The target was TerB, a bacterial protein associated with tellurite resistance. Its site was a largely helical, acid-rich surface with nonpolar patches and adjoining loops, and the binder was a 114-residue nanobody.

Target sequence: MLGKLKQKLEGSMNRFKGKTDFLEAVCAAAALVAAADGEIEDAEIKATIQGISSNPVLAGAFPSRQIEQTLEQMFERTKGRAGRMGLYGEIDDIKDDPEMAETVYLTALDISESDGQIEPEEKAVLEKIAAKLGLNPANYDV

Starting nanobody: QVQLVESGGGLVQAEGSLRLSCLVSGDIPSIYIMGWYRQAPGKQREFVARIIFSGTTKYADSVRGRFTISKDNSKKTLYLQMGSLQPEDTAVYYCRLSFLGDYWGQGTQVTVSS

Folding the sequences together gives this model.
Amino acid sequence: MLGKLKQKLEGSMNRFKGKTDFLEAVCAAAALVAAADGEIEDAEIKATIQGISSNPVLAGAFPSRQIEQTLEQMFERTKGRAGRMGLYGEIDDIKDDPEMAETVYLTALDISESDGQIEPEEKAVLEKIAAKLGLNPANYDV
Amino acid sequence: QVQLVESGGGLVQAEGSLRLSCLVSGDIPSIYIMGWYRQAPGKQREFVARIIFSGTTKYADSVRGRFTISKDNSKKTLYLQMGSLQPEDTAVYYCRLSFLGDYWGQGTQVTVSS
């Protein structure tokens, strides 16, 4: 009984430690949402990466340098269509783990809503992420 | 495995305030979305407010600026602070938690008299 509770609490953050596929999926989703309205300037990318890196899902599971390096690579991939398709592939790669899938989606939603209302371009990206993960956005009141 | 129990409803005069509580029993995950929904007589259940694990919130347009959703993880309790209440806020209010499952409370009645 106590072992299940302890494992669940540690599993919220420790379950994701070392899971590079999870880190890549979250960072891909974050970069897609953050860049949804078009290219962002290089100066904006650095500040955006610092903001995303402090998200409790990422900061609780991975070192800040690893998060930042992964985000830099993902933001570069948002600049072209083939790159963006690959980012959706990173997200698709973890779809069969329900905990990872819902966590990736909720983290992307958190990032998109942190500045206030979701813009139409961000909403379209969130819908594609949900489709890749087999999730229904209506369950999250989006 | 997770159970939700709402409390704090009652009768209040227009322009009054209430605070609803939703006690969570069982193992609450660190990653979650929780919210409040309401159902007035003869109407469909409608979204009121939600909060995700990070603290980020969303409100229905009809309650924005009047209601505040919050949580206290140490008490395993979700709150809805309702201010400037109007008769159209009269409804049964339901607490919801979603993550790897979808859980609803039994509801608590809020009645706002003119």

All structures and binding outcomes here were computed, not measured. Numbering ran sequentially along each chain, not by an antibody scheme. Mutated residues were always the nanobody's, and the residues they contacted were TerB's.

The first variant changed isoleucine 52 to threonine in CDR2 and phenylalanine 99 to arginine in CDR3. Ile52 had rested against TerB's Asp110, and Phe99 against Glu99, Glu102 and Leu106. The pair scored above the start and was kept. Thr52 hydrogen-bonded to Asp110, while Arg99 formed salt bridges with both glutamates and a hydrogen bond to Thr103. Polar groups probably suited these acids better, though the two contributions could not be separated.

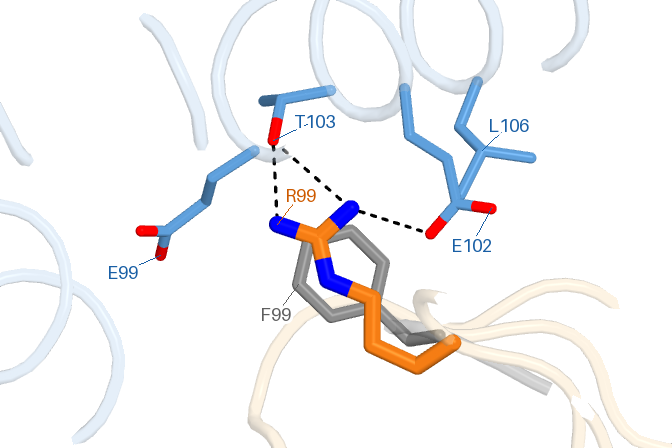
Phenylalanine 99 to arginine (old side chain gray, new orange), with TerB's Glu99, Glu102, Thr103 and Leu106 in blue. These views use one predicted model apiece and draw its polar contacts as dashes; a bond that most other predictions lack is treated as absent in the text.

Next came serine 98 to glutamate and arginine 99 to valine, both in CDR3. Ser98 had grazed Asn139 and Tyr140, and Arg99 had bridged the two glutamates. This was expected to hurt binding badly. No reliable complex emerged, perhaps because an acidic surface was offered more negative charge and less positive.

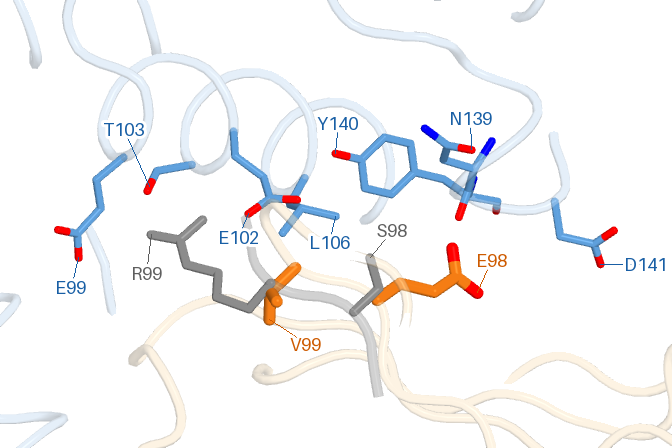
Serine 98 to glutamate and arginine 99 to valine, with TerB's Glu99, Glu102, Asn139 and Tyr140.

Leucine 100 to tyrosine altered a CDR3 residue that lay against Pro98, Glu99 and Glu102, its backbone bonded to the last. The variant scored far below the best design so far. Its placement was uncertain, and the ring may have been too bulky.

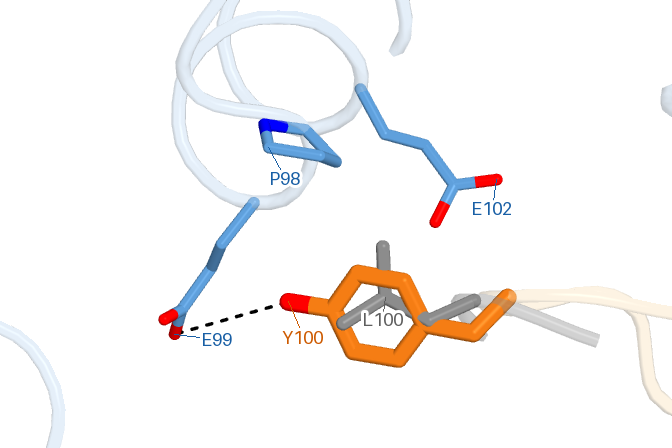
Leucine 100 to tyrosine, with TerB's Pro98, Glu99 and Glu102.

Arginine 99 to tyrosine replaced the partner of Glu99, Glu102 and Thr103. A large loss of affinity was predicted, and no dependable pose was found. Losing the salt bridges was probably only part of the reason, since the similarly uncharged phenylalanine had docked in the starting design.

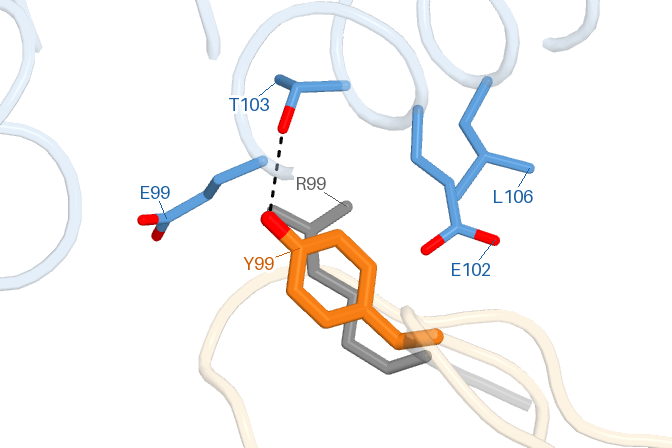
Arginine 99 to tyrosine, with TerB's Glu99, Glu102, Thr103 and Leu106.

Serine 30 to threonine, serine 54 to asparagine and serine 98 to glycine touched all three CDRs. Ser30 had met Lys8 and Leu9 and bonded to Ser12, Ser54 had bonded to Asp110, and Ser98 had brushed Asn139 and Tyr140. Together they were expected to hurt greatly. Without a trustworthy structure, the cause stayed unclear.

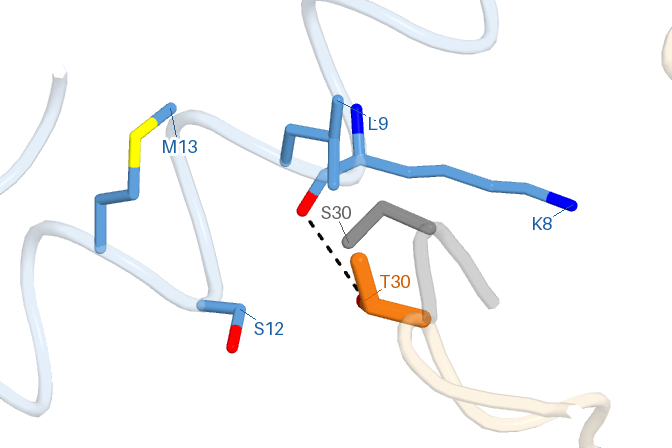
Serine 30 to threonine, with TerB's Lys8, Leu9, Ser12 and Met13.

In CDR2, threonine 56 to asparagine changed a residue hydrogen-bonded to Asp110 and Glu113. It scored above the best design so far and was carried forward. Asn56 bonded to both the side chain and backbone of Asp110 while still leaning on Glu113. The amide's double hold on Asp110 was the likely benefit.

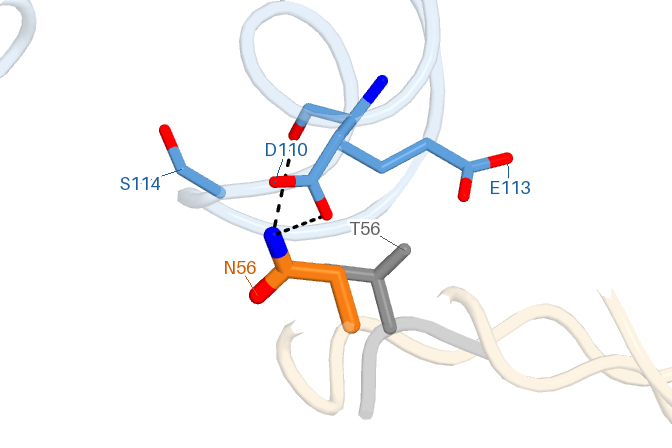
Threonine 56 to asparagine, with TerB's Asp110, Glu113 and Ser114.

Phenylalanine 53 to tyrosine in CDR2 was paired with leucine 100 to arginine. Phe53 had covered Val57, Leu106 and Asp110, and Leu100 had sat on Pro98, Glu99 and Glu102. The result scored far below the best design so far. Tyr53 bonded to Asp110 but left Leu106, and Arg100 bridged to Glu99 but stopped packing on Glu102. The new polar contacts apparently did not repay the lost packing.

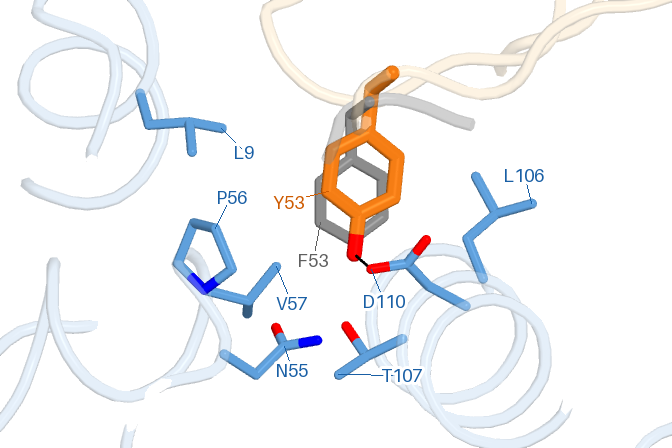
Phenylalanine 53 to tyrosine, with TerB's Val57, Leu106 and Asp110.

Leucine 100 to lysine then changed the residue on Pro98, Glu99 and Glu102 by itself. This was expected to hurt binding severely. Lys100 gained a salt bridge to Glu99 but no longer packed on Pro98 or Glu102, and the binder's Phe53 slipped off Leu106. Leucine's nonpolar shape seemed to matter more here than complementary charge.

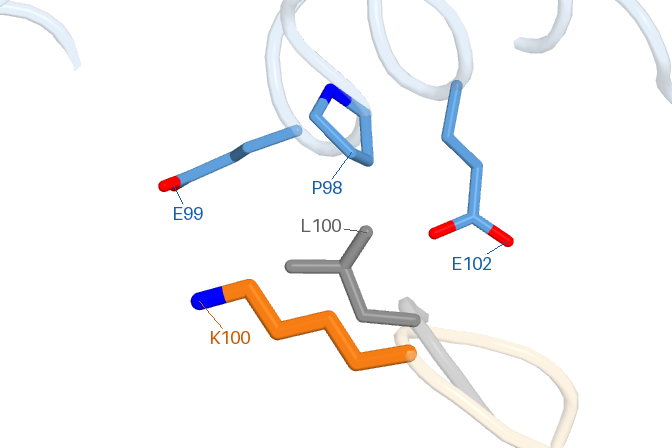
Leucine 100 to lysine, with TerB's Pro98, Glu99 and Glu102.

Serine 54 to histidine accompanied arginine 99 to phenylalanine. Ser54 had bonded to Asp110, and Arg99 to Glu102, Thr103 and the backbone of Glu99. The variant scored well below the best design so far. His54 still bonded to Asp110 and reached Asn55, but Phe99 offered only packing, and the binder's Phe53 moved from Val57 and Leu106 to Pro56. Either the lost charge or the displaced ring could have been responsible.

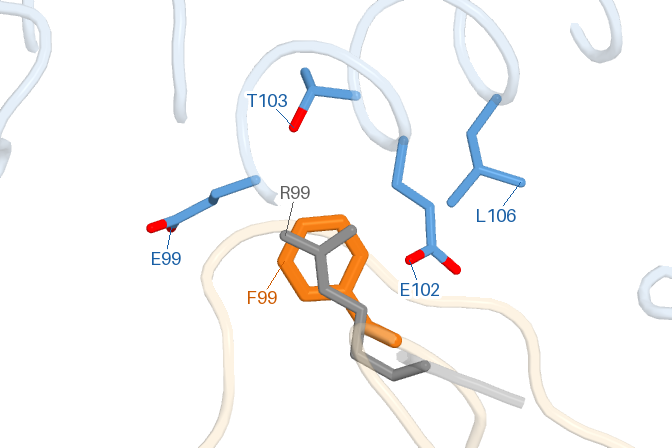
Arginine 99 to phenylalanine, with TerB's Glu99, Glu102, Thr103 and Leu106.

Phenylalanine 53 to leucine and asparagine 56 to threonine altered the ring on Val57, Leu106 and Asp110 and the amide holding Asp110. They were expected to hurt considerably. Leu53 only skimmed Pro56 and Asp110, and Thr56 bonded to Glu113 instead of Asp110, so CDR2 probably lost grip in two places.

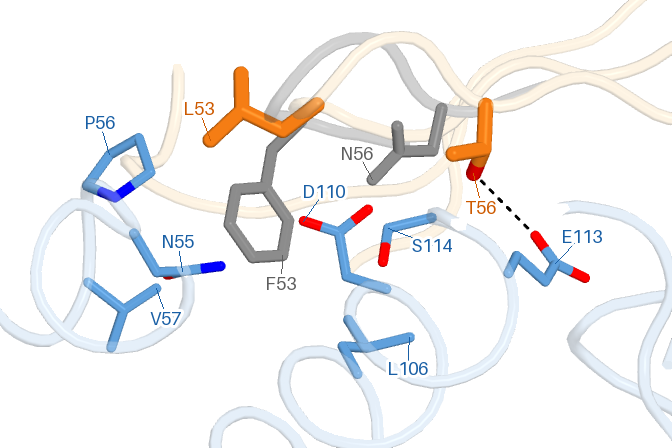
Phenylalanine 53 to leucine and asparagine 56 to threonine, with TerB's Val57, Leu106, Asp110 and Glu113.

Another variant combined tyrosine 32 to serine in CDR1 with arginine 50 to isoleucine and asparagine 56 to aspartate in CDR2. Tyr32 had hardly reached Leu106, Arg50 had held Glu113 and the Tyr140 backbone, and Asn56 had bonded to Asp110. It scored far below the best design so far and could not be placed reliably. Removing a salt bridge while adding an acid plausibly contributed.

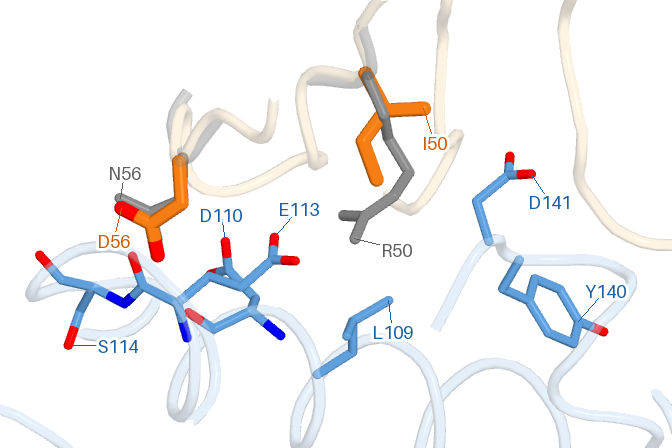
Arginine 50 to isoleucine and asparagine 56 to aspartate, laid onto the earlier design's pose, with TerB's Asp110, Glu113 and Tyr140.

Aspartate 27 to asparagine and tyrosine 32 to phenylalanine, in CDR1, joined arginine 99 to leucine. The first two residues had only brushed Lys8 and Leu106 respectively, whereas Arg99 had engaged Glu99, Glu102 and Thr103. A steep drop in affinity was predicted, with no convincing complex. Losing the arginine was a plausible but unisolated cause.

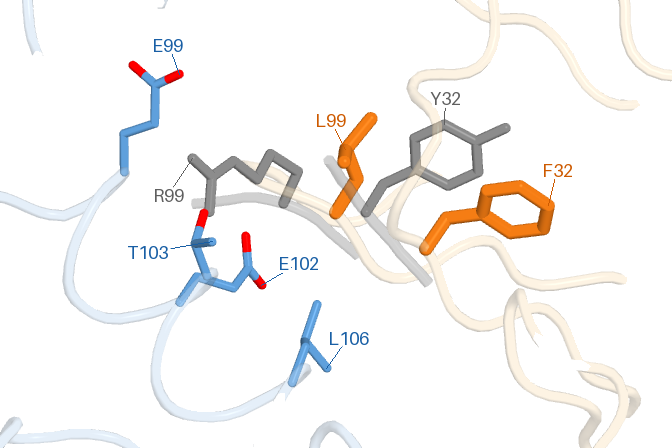
Arginine 99 to leucine and tyrosine 32 to phenylalanine, with TerB's Glu99, Glu102, Thr103 and Leu106.

Isoleucine 33 to leucine in CDR1 came with arginine 50 to histidine and serine 98 to threonine. Ile33 had touched Leu106 and Tyr140, Arg50 had held Glu113 and the Tyr140 backbone, and Ser98 had grazed Asn139. The trio was expected to help greatly, and all three were kept. Leu33 packed on Leu109 and Tyr140, Thr98 also met Tyr140, and His50 bonded to and rested against both Glu113 and Asp141. The binder's framework Arg64 also reached Gln117. A closer fit around Tyr140 and Asp141 probably explained the shared gain.

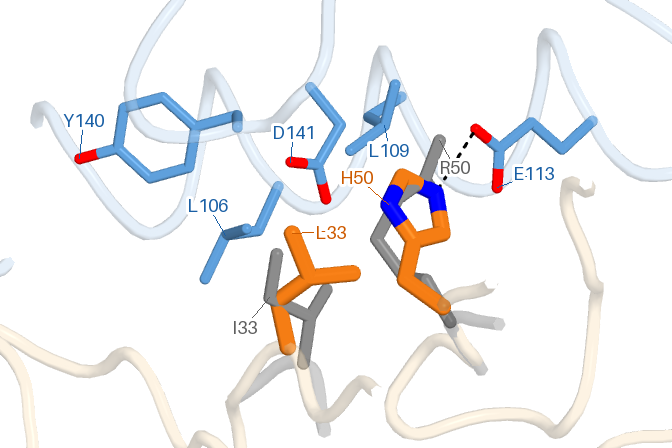
Arginine 50 to histidine and isoleucine 33 to leucine, with TerB's Leu109, Glu113, Tyr140 and Asp141.

Phenylalanine 53 to leucine was then combined with arginine 99 to phenylalanine. Phe53 had spanned Val57, Leu106, Thr107 and Asp110, and Arg99 had bridged Glu99 and Glu102. This scored below the best design so far. Leu53 reached only Pro56, Phe99 packed without salt bridges, and the binder's Arg96 lost its bridge to Asp141. Both packing and charge pairing appeared to suffer.

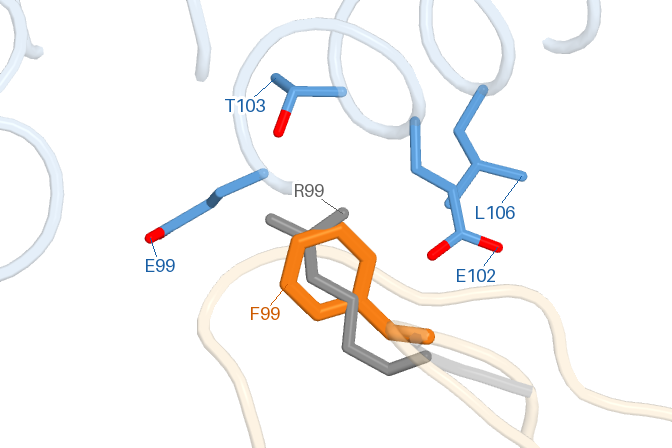
Arginine 99 to phenylalanine, with TerB's Glu99, Glu102, Thr103 and Leu106.

Histidine 50 to arginine, phenylalanine 53 to leucine and asparagine 56 to threonine followed. His50 had linked Glu113 and Asp141, Phe53 had covered the Val57 and Leu106 patch, and Asn56 had held Asp110 doubly. The set was expected to hurt markedly. Arg50 kept only Glu113, Leu53 met only Pro56, and Thr56 lacked the bond to Asp110's backbone. These losses probably added up.

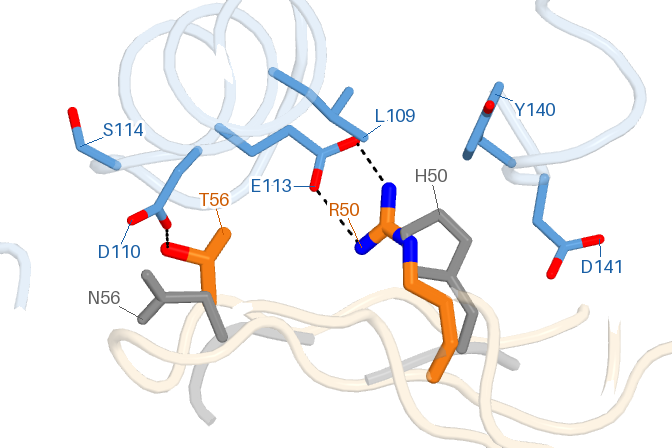
Histidine 50 to arginine and asparagine 56 to threonine, with TerB's Asp110, Glu113 and Asp141.

Isoleucine 28 to methionine in CDR1, asparagine 56 to glutamate and arginine 96 to lysine in CDR3 came together. Ile28 had grazed Lys8, Asn56 had bonded to Asp110, and Arg96 had held Asp141 and the Asn139 backbone. The variant scored about level with the best design so far and was not adopted. Met28 made no lasting contact, Lys96 kept only Asn139, and Glu56 packed on Glu113 and Ser114 with its charge near Asp110. The contacts did not explain this tolerance.

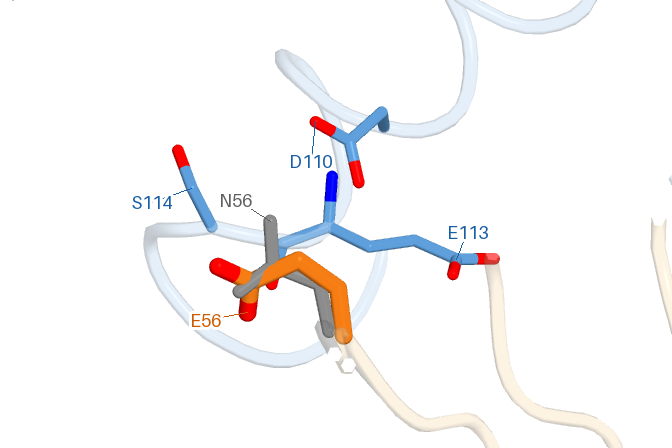
Asparagine 56 to glutamate, with TerB's Asp110, Glu113 and Ser114.

Threonine 52 to glutamine and asparagine 56 to serine changed two partners of Asp110, while glycine 101 to leucine changed a CDR3 residue without a stable contact. The combination scored far below the best design so far. No credible pose resulted, so crowding near Asp110 or a strained CDR3 remained guesses.

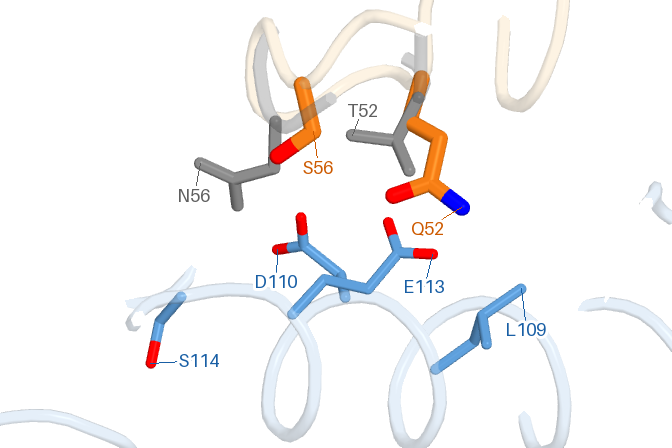
Threonine 52 to glutamine and asparagine 56 to serine, with TerB's Asp110, Glu113 and Ser114.

Phenylalanine 53 to glycine removed the ring lying across Val57, Leu106, Thr107 and Asp110. It was expected to hurt binding sharply. Gly53 held no steady contact and the nanobody docked differently, suggesting that the ring anchored the pose.

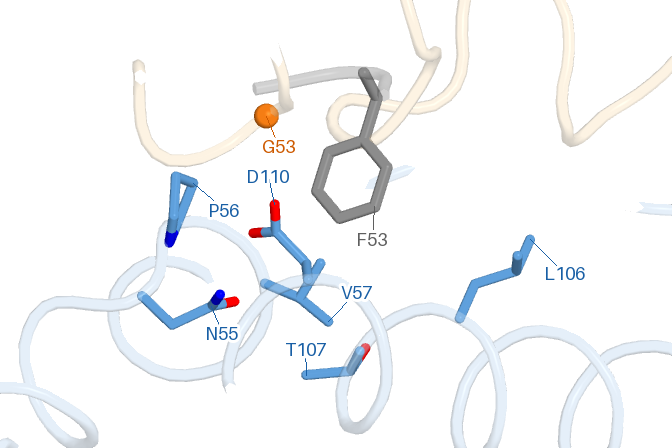
Phenylalanine 53 to glycine, with TerB's Val57, Leu106, Thr107 and Asp110.

The best design overall carried Leu33, His50, Thr52, Asn56, Thr98 and Arg99. It scored far above the start, with a confidently predicted interface.

Final nanobody: QVQLVESGGGLVQAEGSLRLSCLVSGDIPSIYLMGWYRQAPGKQREFVAHITFSGNTKYADSVRGRFTISKDNSKKTLYLQMGSLQPEDTAVYYCRLTRLGDYWGQGTQVTVSS

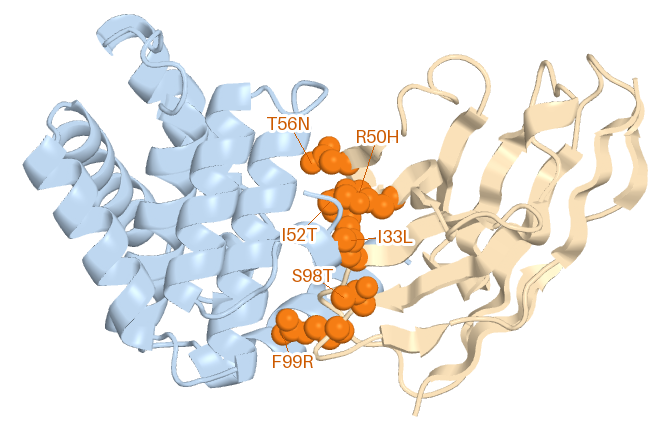
The final complex, with TerB pale blue, the nanobody pale orange and the side chains changed from the start as orange spheres.

Overall, the predictions favored polar partners for TerB's acids and close packing between them. On the binder, that meant arginine at 99 for Glu99 and Glu102, and compact hydrogen-bond donors at 52, 54 and 56 around Asp110, with asparagine preferred to threonine at 56. Phenylalanine at 53 suited the Val57 and Leu106 patch, and leucine at 100 suited Pro98. His50, Leu33 and Thr98 were favored as a group around TerB's Glu113, Tyr140 and Asp141, with the binder's Tyr37, Phe47, Lys58 and Arg96 also surrounding Asp141. The changes to avoid were shrinking position 53, putting an uncharged residue at 99, and replacing leucine 100 with a ring or a positive charge, even one that gained a salt bridge.